# Reshaping a Minibinder Against the RelE Toxin

A phenylalanine on a helix of the bacterial addiction module toxin RelE marked the binding site, amid small hydrophobic side chains bordered by charged ones.

Target sequence: MLEILYYPEGSRGPVREYLDRLAKDRPKAFARLALDLEVLAAEGGRSQQITVRPLGSKLWELKREYDGIQYRLFFGIRRGIVWLLHNLEKKSAKTPKDDLELARKRLKEVMRQ

Starting 63-residue minibinder: NAYPFTDFQRLLVRKVPEKLEEALREAAASGGDDSESSREALTDRVIDEVVDEFLAELREAQQ

Predicted starting complex, target first:
């Protein structure tokens, strides 16, 4: 089972703060993401129970749709750790360039640890 | 004021699989449909029930 850690240092950071707010504001959406993350930790990025896709350069995206909103979590896997790097809520099928660049920058930072 | 993220996450991971297995057993015993869409509907219902129970317990603890 993979461990889930939050950019930049493992337990706190922008994705963790986002999920804390989501748990408070939209708890049913949070529940679905939390369960998706449990599946990701148990089955990895090749799971058929969750919607994940590679974005190149070891970067991945988990997508969850609930109640008309698409939730996207960007992550990388290194040494048995899933690093949650960035998130967004967008209807666009393409990942916006700025969000992709940020996720890649953060991935490089955690890979150098 | 800290929202109980860790307790909520742990409850979801434990309770949802348990309740989903119960719901699937009950559906099978009643001659229910085992399609993918029926399983998705049961899963959605179970998740919402677990969330609603947690929120109810949270409100009681804050009284």
């Amino acid at each position: 089972m993979l461990e889930i850690l939050y950019y930049p240092e493992g337990s706190r950071g922008p994705v963790r703060e986002y999920l804390d707010r989501l748990a408070k504001d939209r708890p049913k959406a949070f529940a679905r993401l939390a369960l998706d993350l449990e599946v990701l930790a148990a089955e990895g990025g090749r799971s058929q129970q969750i919607t994940v896709r590679p974005l190149g350069s070891k970067l991945w995206e988990l997508k969850r749709e609930y109640d008309g909103i698409q939730y996207r979590l960007f992550f990388g896997i290194r040494r048995g750790i899933v690093w949650l790097l960035h998130n967004l809520e967008k209807k666009s099928a393409k990942t916006p360039k700025d969000d992709l660049e940020l996720a890649r920058k953060r991935l490089k930072e955690v890979m150098r640890q | 004021n800290a929202y109980p993220f860790t307790d909520f996450q742990r409850l979801l991971v434990r309770k949802v699989p348990e309740k989903l297995e119960e719901a699937l057993r009950e559906a099978a015993a009643s001659g229910g449909d085992d399609s993918e869409s029926s399983r998705e509907a049961l899963t959605d219902r179970v998740i919402d029930e677990v969330v609603d129970e947690f929120l109810a317990e949270l409100r009681e603890a804050q009284q």

That phenylalanine, RelE's F30, initially met binder F5 in the N-terminal loop and F8 and L12 in helix 1. The binder's helix 2 formed salt bridges with RelE's K28 and R32. All structures and binding outcomes here were computed, not measured. Each mutant was built on the running best, the top-ranked design up to that point.

## Y3->M + P17->R + D34->G + D48->S

Y3->M + P17->R + D34->G + D48->S was predicted to be affinity-enhancing and became the running best. The binder shifted on the target. Its Y3 had lain against RelE's A23 and K24, whereas M3 reached the hydrophobic I4 and L37. Binder R17 formed a salt bridge to target E38, which proline could not do. Binder S48 replaced aspartate's salt bridge to target R32 with a hydrogen bond to K28, and position 34 stayed off the interface. No single mutation could be credited.

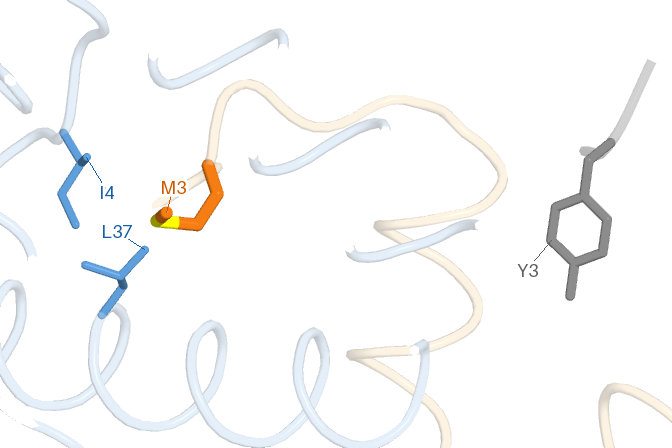
Y3->M near RelE's I4 and L37, with the old binder laid onto the new pose, the old side chain gray, the new one orange and target residues blue. Throughout, dashed lines are the polar contacts of just the one model drawn; the text goes by what most predictions agree on, which may be fewer bonds.

## T6->K + V13->R + S48->W + V51->L

As a result of T6->K + V13->R + S48->W + V51->L, predicted affinity fell sharply. The binder could no longer be placed reliably. Its V13 had rested on RelE's F30 and A34, a nonpolar patch that probably suited arginine poorly, though extra bulk at binder positions 48 and 51 may also have hurt.

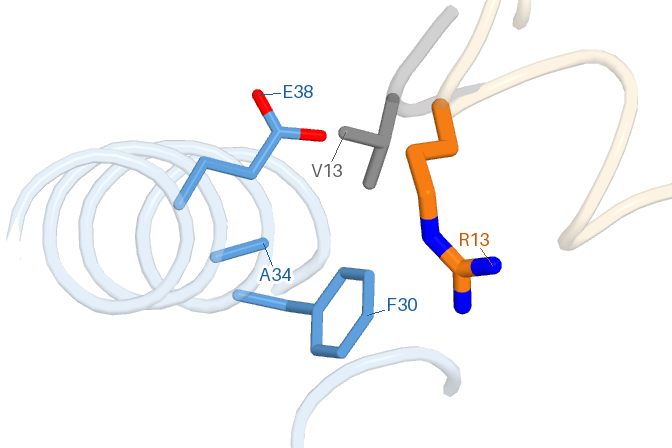
V13->R laid onto the earlier design's pose, near RelE's F30, A34 and E38.

## N1->D + S35->T + E40->D + I47->V

Benchmarked against the running best, N1->D + S35->T + E40->D + I47->V ranked about equally for predicted binding and was not kept. Binder D40 preserved glutamate's salt bridge to target R64 and added R32, while the smaller V47 lost touch with target L35. Gain and loss may have cancelled. Binder positions 1 and 35 made no lasting contact.

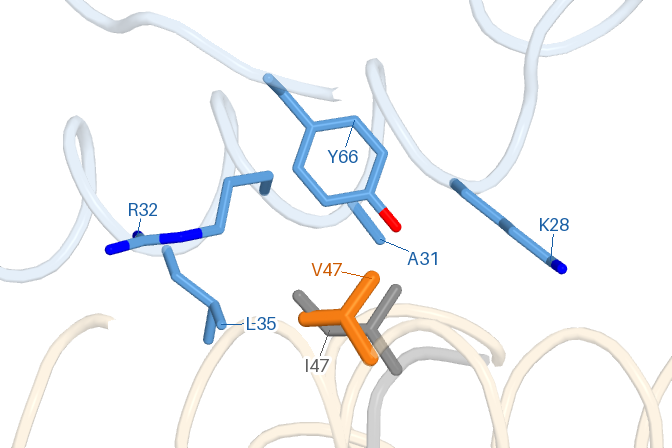
I47->V among RelE's K28, R32 and L35.

## M3->A + F5->I + L12->F + E36->K

M3->A + F5->I + L12->F + E36->K was modelled as strongly affinity-reducing. Binder A3 gave up methionine's hold on target I4 and L37, I5 left target F30 and A34, and F12 found no stable partner. Binder K36 gained a hydrogen bond to RelE's T51, apparently too little to offset the lost hydrophobic contact.

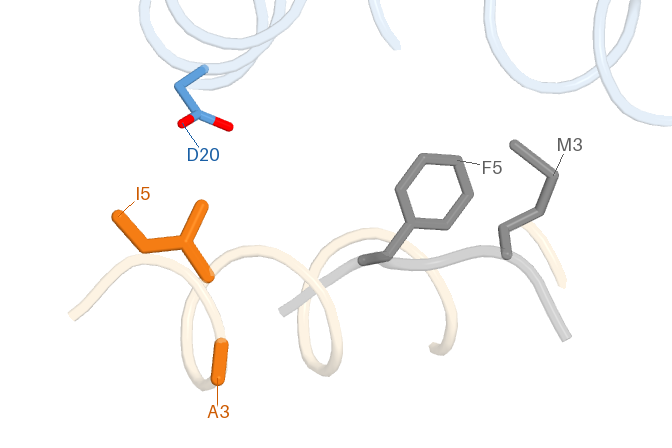
F5->I and M3->A near RelE's D20, with the old binder laid onto the new pose.

## N1->S + V51->T

With N1->S + V51->T, predicted affinity increased, and both mutations were carried forward. Threonine resembles valine in shape but carries a hydroxyl, and binder T51 sat against the same target residues, P27 and K28. Binder position 1 remained free, while S48 gained packing against target K28. These small differences did not clearly explain the improvement.

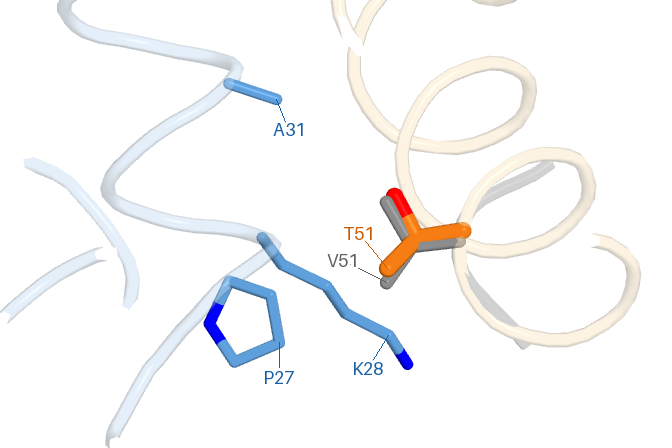
V51->T beside RelE's P27, K28 and A31.

## F5->Q + S48->T

Against the running best, F5->Q + S48->T ranked about level for computed binding and was set aside. Binder Q5 traded phenylalanine's contact with target F30 for a hydrogen bond to R16, while T48 lost serine's bond to target K28. An aromatic ring at binder position 5 thus seemed dispensable.

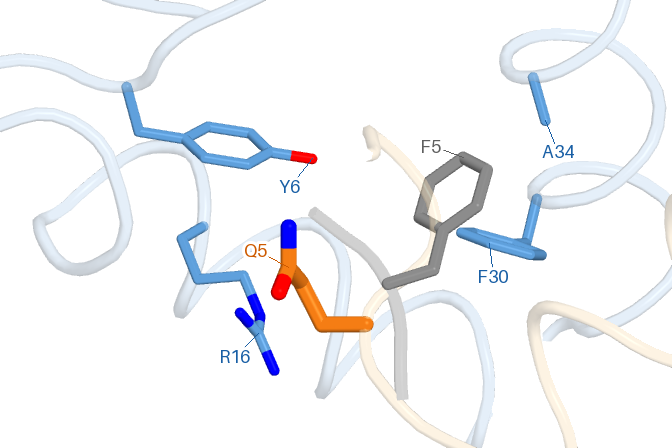
F5->Q near RelE's R16, F30 and A34.

## F5->Y + Q9->R + V13->R + D44->I

The prediction for F5->Y + Q9->R + V13->R + D44->I was strongly affinity-reducing. No dependable bound arrangement emerged. Binder Q9 had hydrogen-bonded to target D20 while leaning on A23 and F30, and binder D44 had touched target Y66. As V13->R had accompanied the earlier collapse, charge against RelE's F30 and A34 was again a suspect, though not an isolated one.

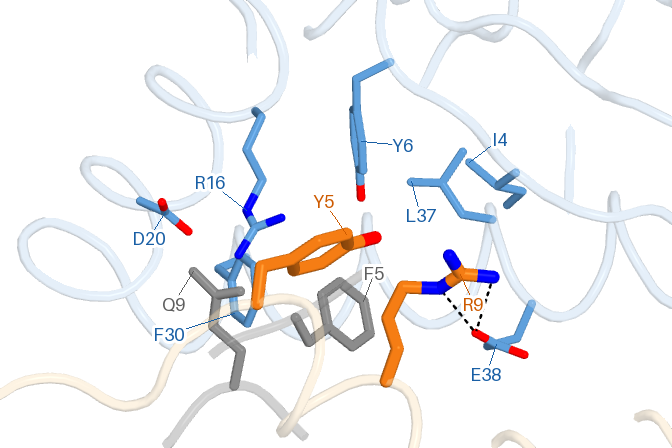
F5->Y and Q9->R with RelE's Y6, R16, D20 and F30.

## P4->K + V13->L + D44->H + L55->I

After P4->K + V13->L + D44->H + L55->I, expected affinity roughly held, and the running best stood. Binder L13 retained target F30 and A34 and added A31, suggesting room for a larger nonpolar residue. Binder K4 kept the backbone bond to target Y6, H44 bonded to target D67, and I55 settled on target P27. Binder V16, however, lost target L35. Additional contacts did not guarantee a gain.

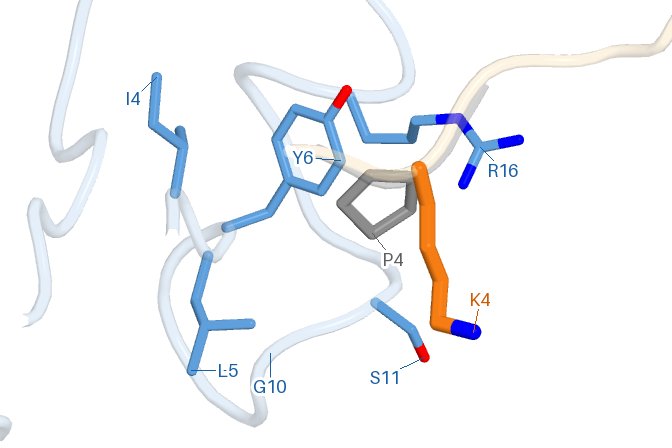
P4->K near RelE's L5, Y6 and S11.

## A2->P + F5->D

Compared with the running best, A2->P + F5->D ranked about equally for predicted binding and was not adopted. Proline lacks a backbone NH, and binder position 2 lost its backbone hydrogen bond to target I4. Binder D5 left target F30. New contacts from binder F8 to target P27 and binder Q9 to target R16 may have compensated.

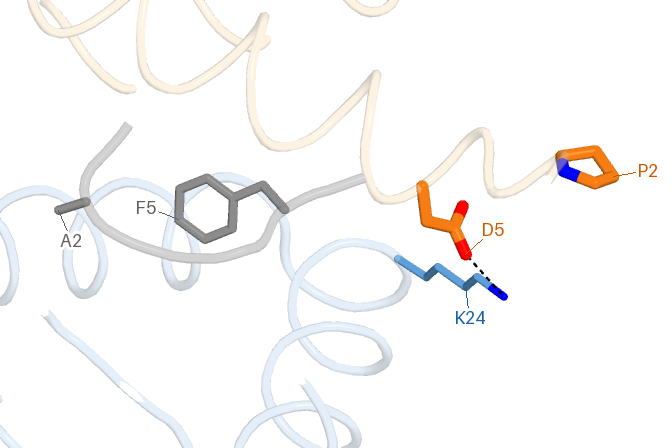
F5->D and A2->P near RelE's K24, with the old binder laid onto the new pose.

## P4->F + Q9->R + L12->W + R17->V

P4->F + Q9->R + L12->W + R17->V was computed to be strongly affinity-reducing. Several contacts looked attractive: binder F4 reached target I4 and L37, R9 paired with target D20, and W12 spread from target A31 onto P27 and F30. But binder V17 gave up the salt bridge to target E38, and M3 came away from target I4 and Y6. Those losses, or crowding along helix 1, may have dominated.

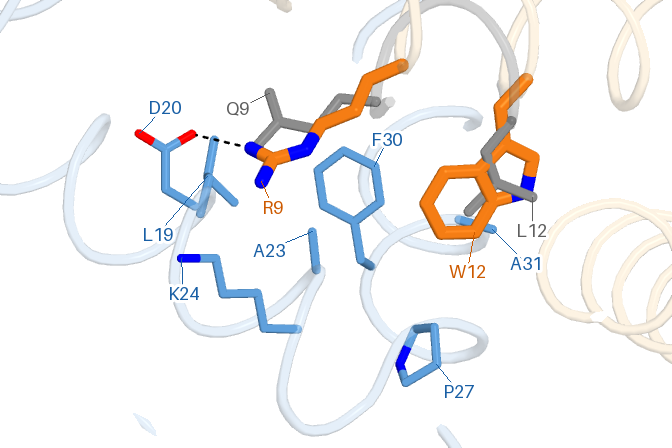
Q9->R and L12->W near RelE's D20, P27, F30 and A31.

## A2->K + T6->H + L12->Y + S48->Y

As a result of A2->K + T6->H + L12->Y + S48->Y, modelled affinity dropped steeply. Hydrogen bonds formed from binder H6 to target R16 and D20, Y12 to the backbone of target P27, and Y48 to target D67. However, binder K2 lost its backbone bond to target I4, and binder D44 approached the like-charged target D67. Large rings at positions 12 and 48 may have disturbed how the helices sat.

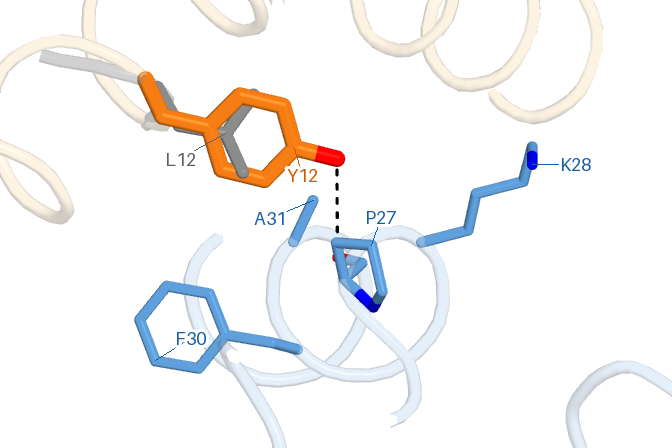
L12->Y beside RelE's P27, F30 and A31.

## P4->G + E36->R + E40->D + I47->V

Benchmarked against the running best, P4->G + E36->R + E40->D + I47->V ranked higher for predicted binding and replaced it. Neither glutamate had held a stable contact. Now binder R36 lay along RelE's Q49 and I50 and hydrogen-bonded to its T51, despite the nearby positive charge of target R64. Binder D40 bridged target R32 and R64, V47 exchanged target L35 for Y66, and G4 moved its backbone bond from target Y6 to R16.

Because E40->D + I47->V had appeared in a neutral mutant, G4 or R36 plausibly made the difference, perhaps in combination with them.

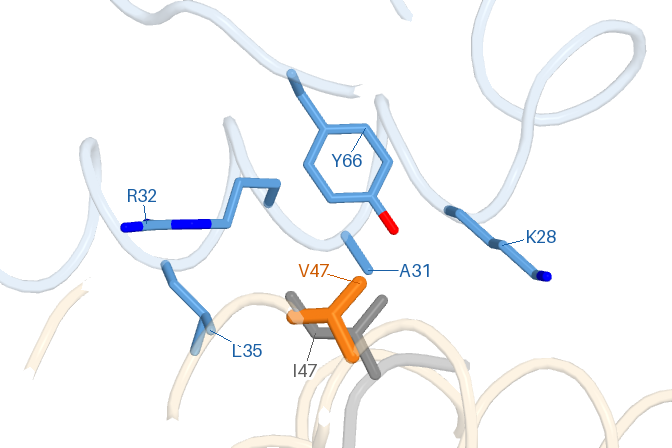
I47->V among RelE's K28, R32, L35 and Y66.

## L12->Y + L55->A

L12->Y + L55->A was predicted to be affinity-reducing. Binder Y12 again reached beyond target A31 to F30 and the backbone of P27, but binder M3, R17 and V47 each lost some contact. Since binder L55 had only grazed target P27, tyrosine's bulk seemed a likelier cause than the trimming to alanine.

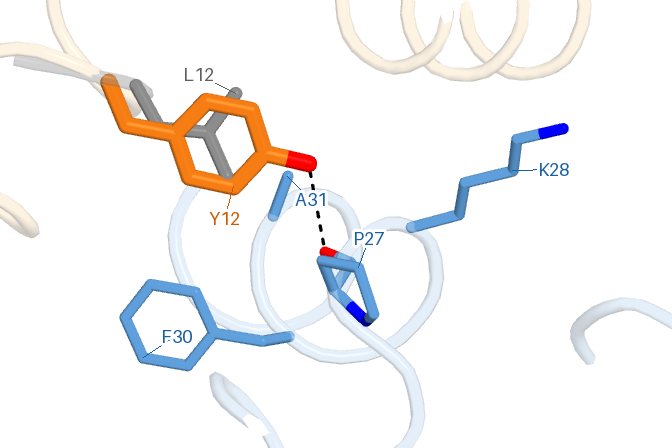
L12->Y near RelE's P27, K28, F30 and A31.

## Q9->V + L12->K + R36->E + R39->S

With Q9->V + L12->K + R36->E + R39->S, computed affinity decreased greatly. The binder's placement became uncertain, leaving only the old contacts as clues. Valine could not reproduce binder Q9's hydrogen bonds to target R16 and D20, and lysine brought charge where L12 had met target A31. The binder arginines that had engaged target Q49 were also gone.

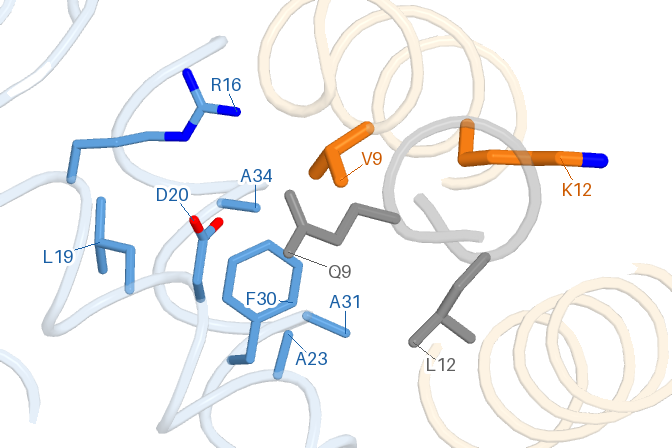
Q9->V and L12->K with RelE's R16, D20, F30 and A31.

## A2->P + F5->D in the G4 background

Set against the running best, A2->P + F5->D again ranked about level for predicted binding and was not kept. Binder D5 left target F30 and A34 for a salt bridge with K24, while position 2 stayed unengaged. Binder M3 lost target I4 and its backbone bonds, suggesting that this loop could rearrange at little net cost.

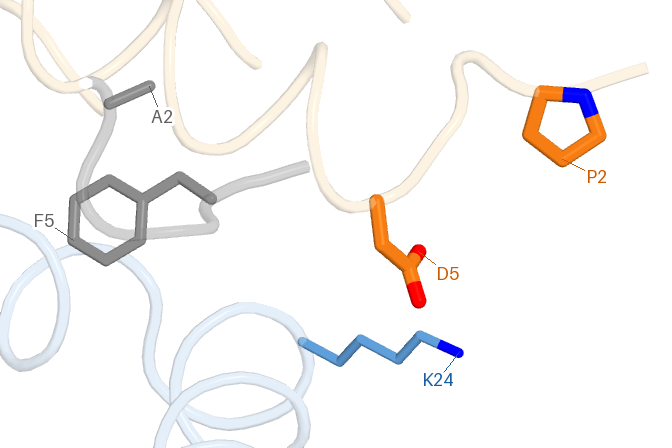
F5->D and A2->P beside RelE's K24, with the old binder laid onto the new pose.

## L11->E + E21->P + L42->I + E57->A

L11->E + E21->P + L42->I + E57->A was modelled as roughly affinity-neutral and was left behind. None of these binder positions engaged RelE steadily before or after, which probably explained the tolerance, although helix 1 lost some packing against target A34, L35 and E38.

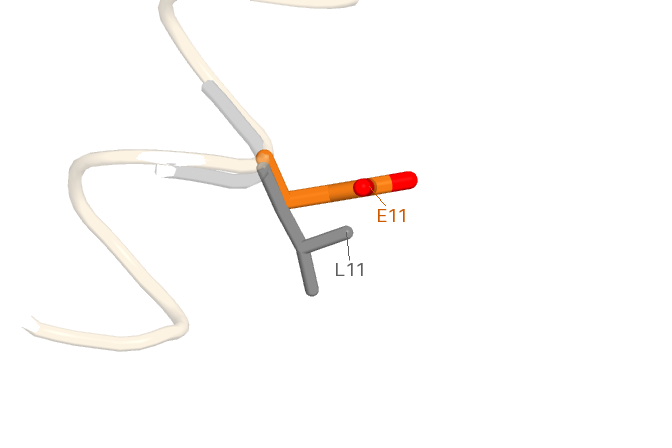
L11->E, with no RelE residue close enough to be drawn.

## F5->E + V47->W

As a result of F5->E + V47->W, predicted affinity fell heavily. No trustworthy pose remained. Binder V47 had nestled among target K28, R32 and Y66. Since position 5 had tolerated the similarly acidic aspartate, an oversized tryptophan was the more plausible cause.

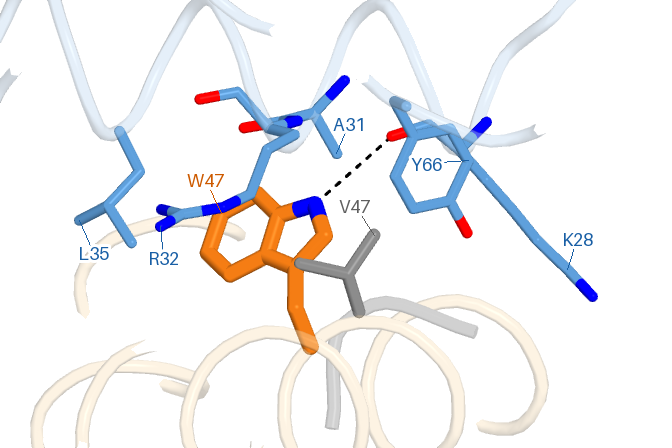
V47->W among RelE's K28, R32 and Y66.

## S48->Q + L55->Y

Benchmarked against the running best, S48->Q + L55->Y ranked about equally for modelled binding and was not retained. Binder Q48 lost serine's hydrogen bond to target K28, while Y55 rested more fully on target P27 than leucine had, possibly an even trade.

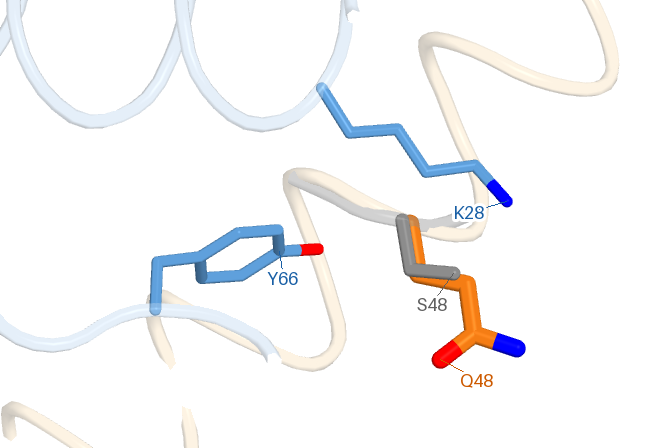
S48->Q near RelE's K28 and Y66.

## The resulting design

The overall best carried Y3->M + P17->R + D34->G + D48->S, then N1->S + V51->T, then P4->G + E36->R + E40->D + I47->V. It ranked far above the start for predicted binding, with a confidently modelled interface.

Final sequence: SAMGFTDFQRLLVRKVREKLEEALREAAASGGDGSRSSRDALTDRVVSEVTDEFLAELREAQQ

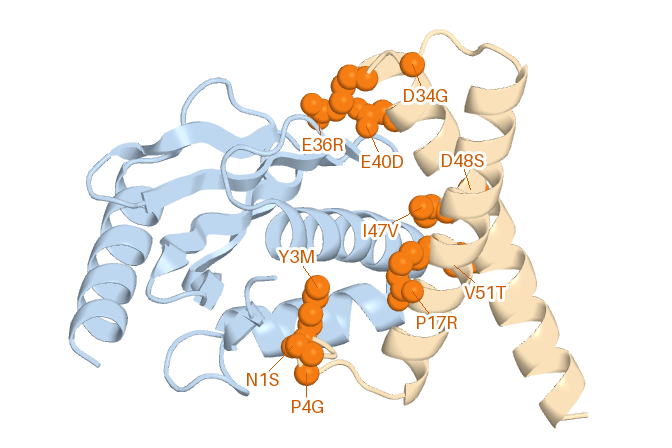
The whole final complex, with RelE pale blue, the binder pale orange and side chains that differ from the start as orange spheres.

## What RelE wanted from a binder

On helix 1, the predictions favored aliphatic side chains, binder L12, V13 and V16, over RelE's F30, A31, A34 and L35. Polar partners flanked them: binder Q9 for target R16 and D20, and binder R17 for target E38.

On helix 2, they favored acidic D40, D44 and D52 facing RelE's basic K28, R32 and R64, with compact side chains at binder positions 47, 48 and 51. Binder R36 and R39 reached the loop around target Q49. In the N-terminal loop, the favored design set M3 against target I4 and L37, though this loop seemed adaptable and position 5 accepted glutamine or aspartate.

The predictions disfavored mutants with aromatics or lysine at binder position 12, arginine at 13, replacements for Q9, or large rings at 47 and 48. Each came alongside other mutations, so these warnings remained inferences. Overall, the predictions favored modest side chains against RelE's helical face, with long charged ones reaching partners around its edge.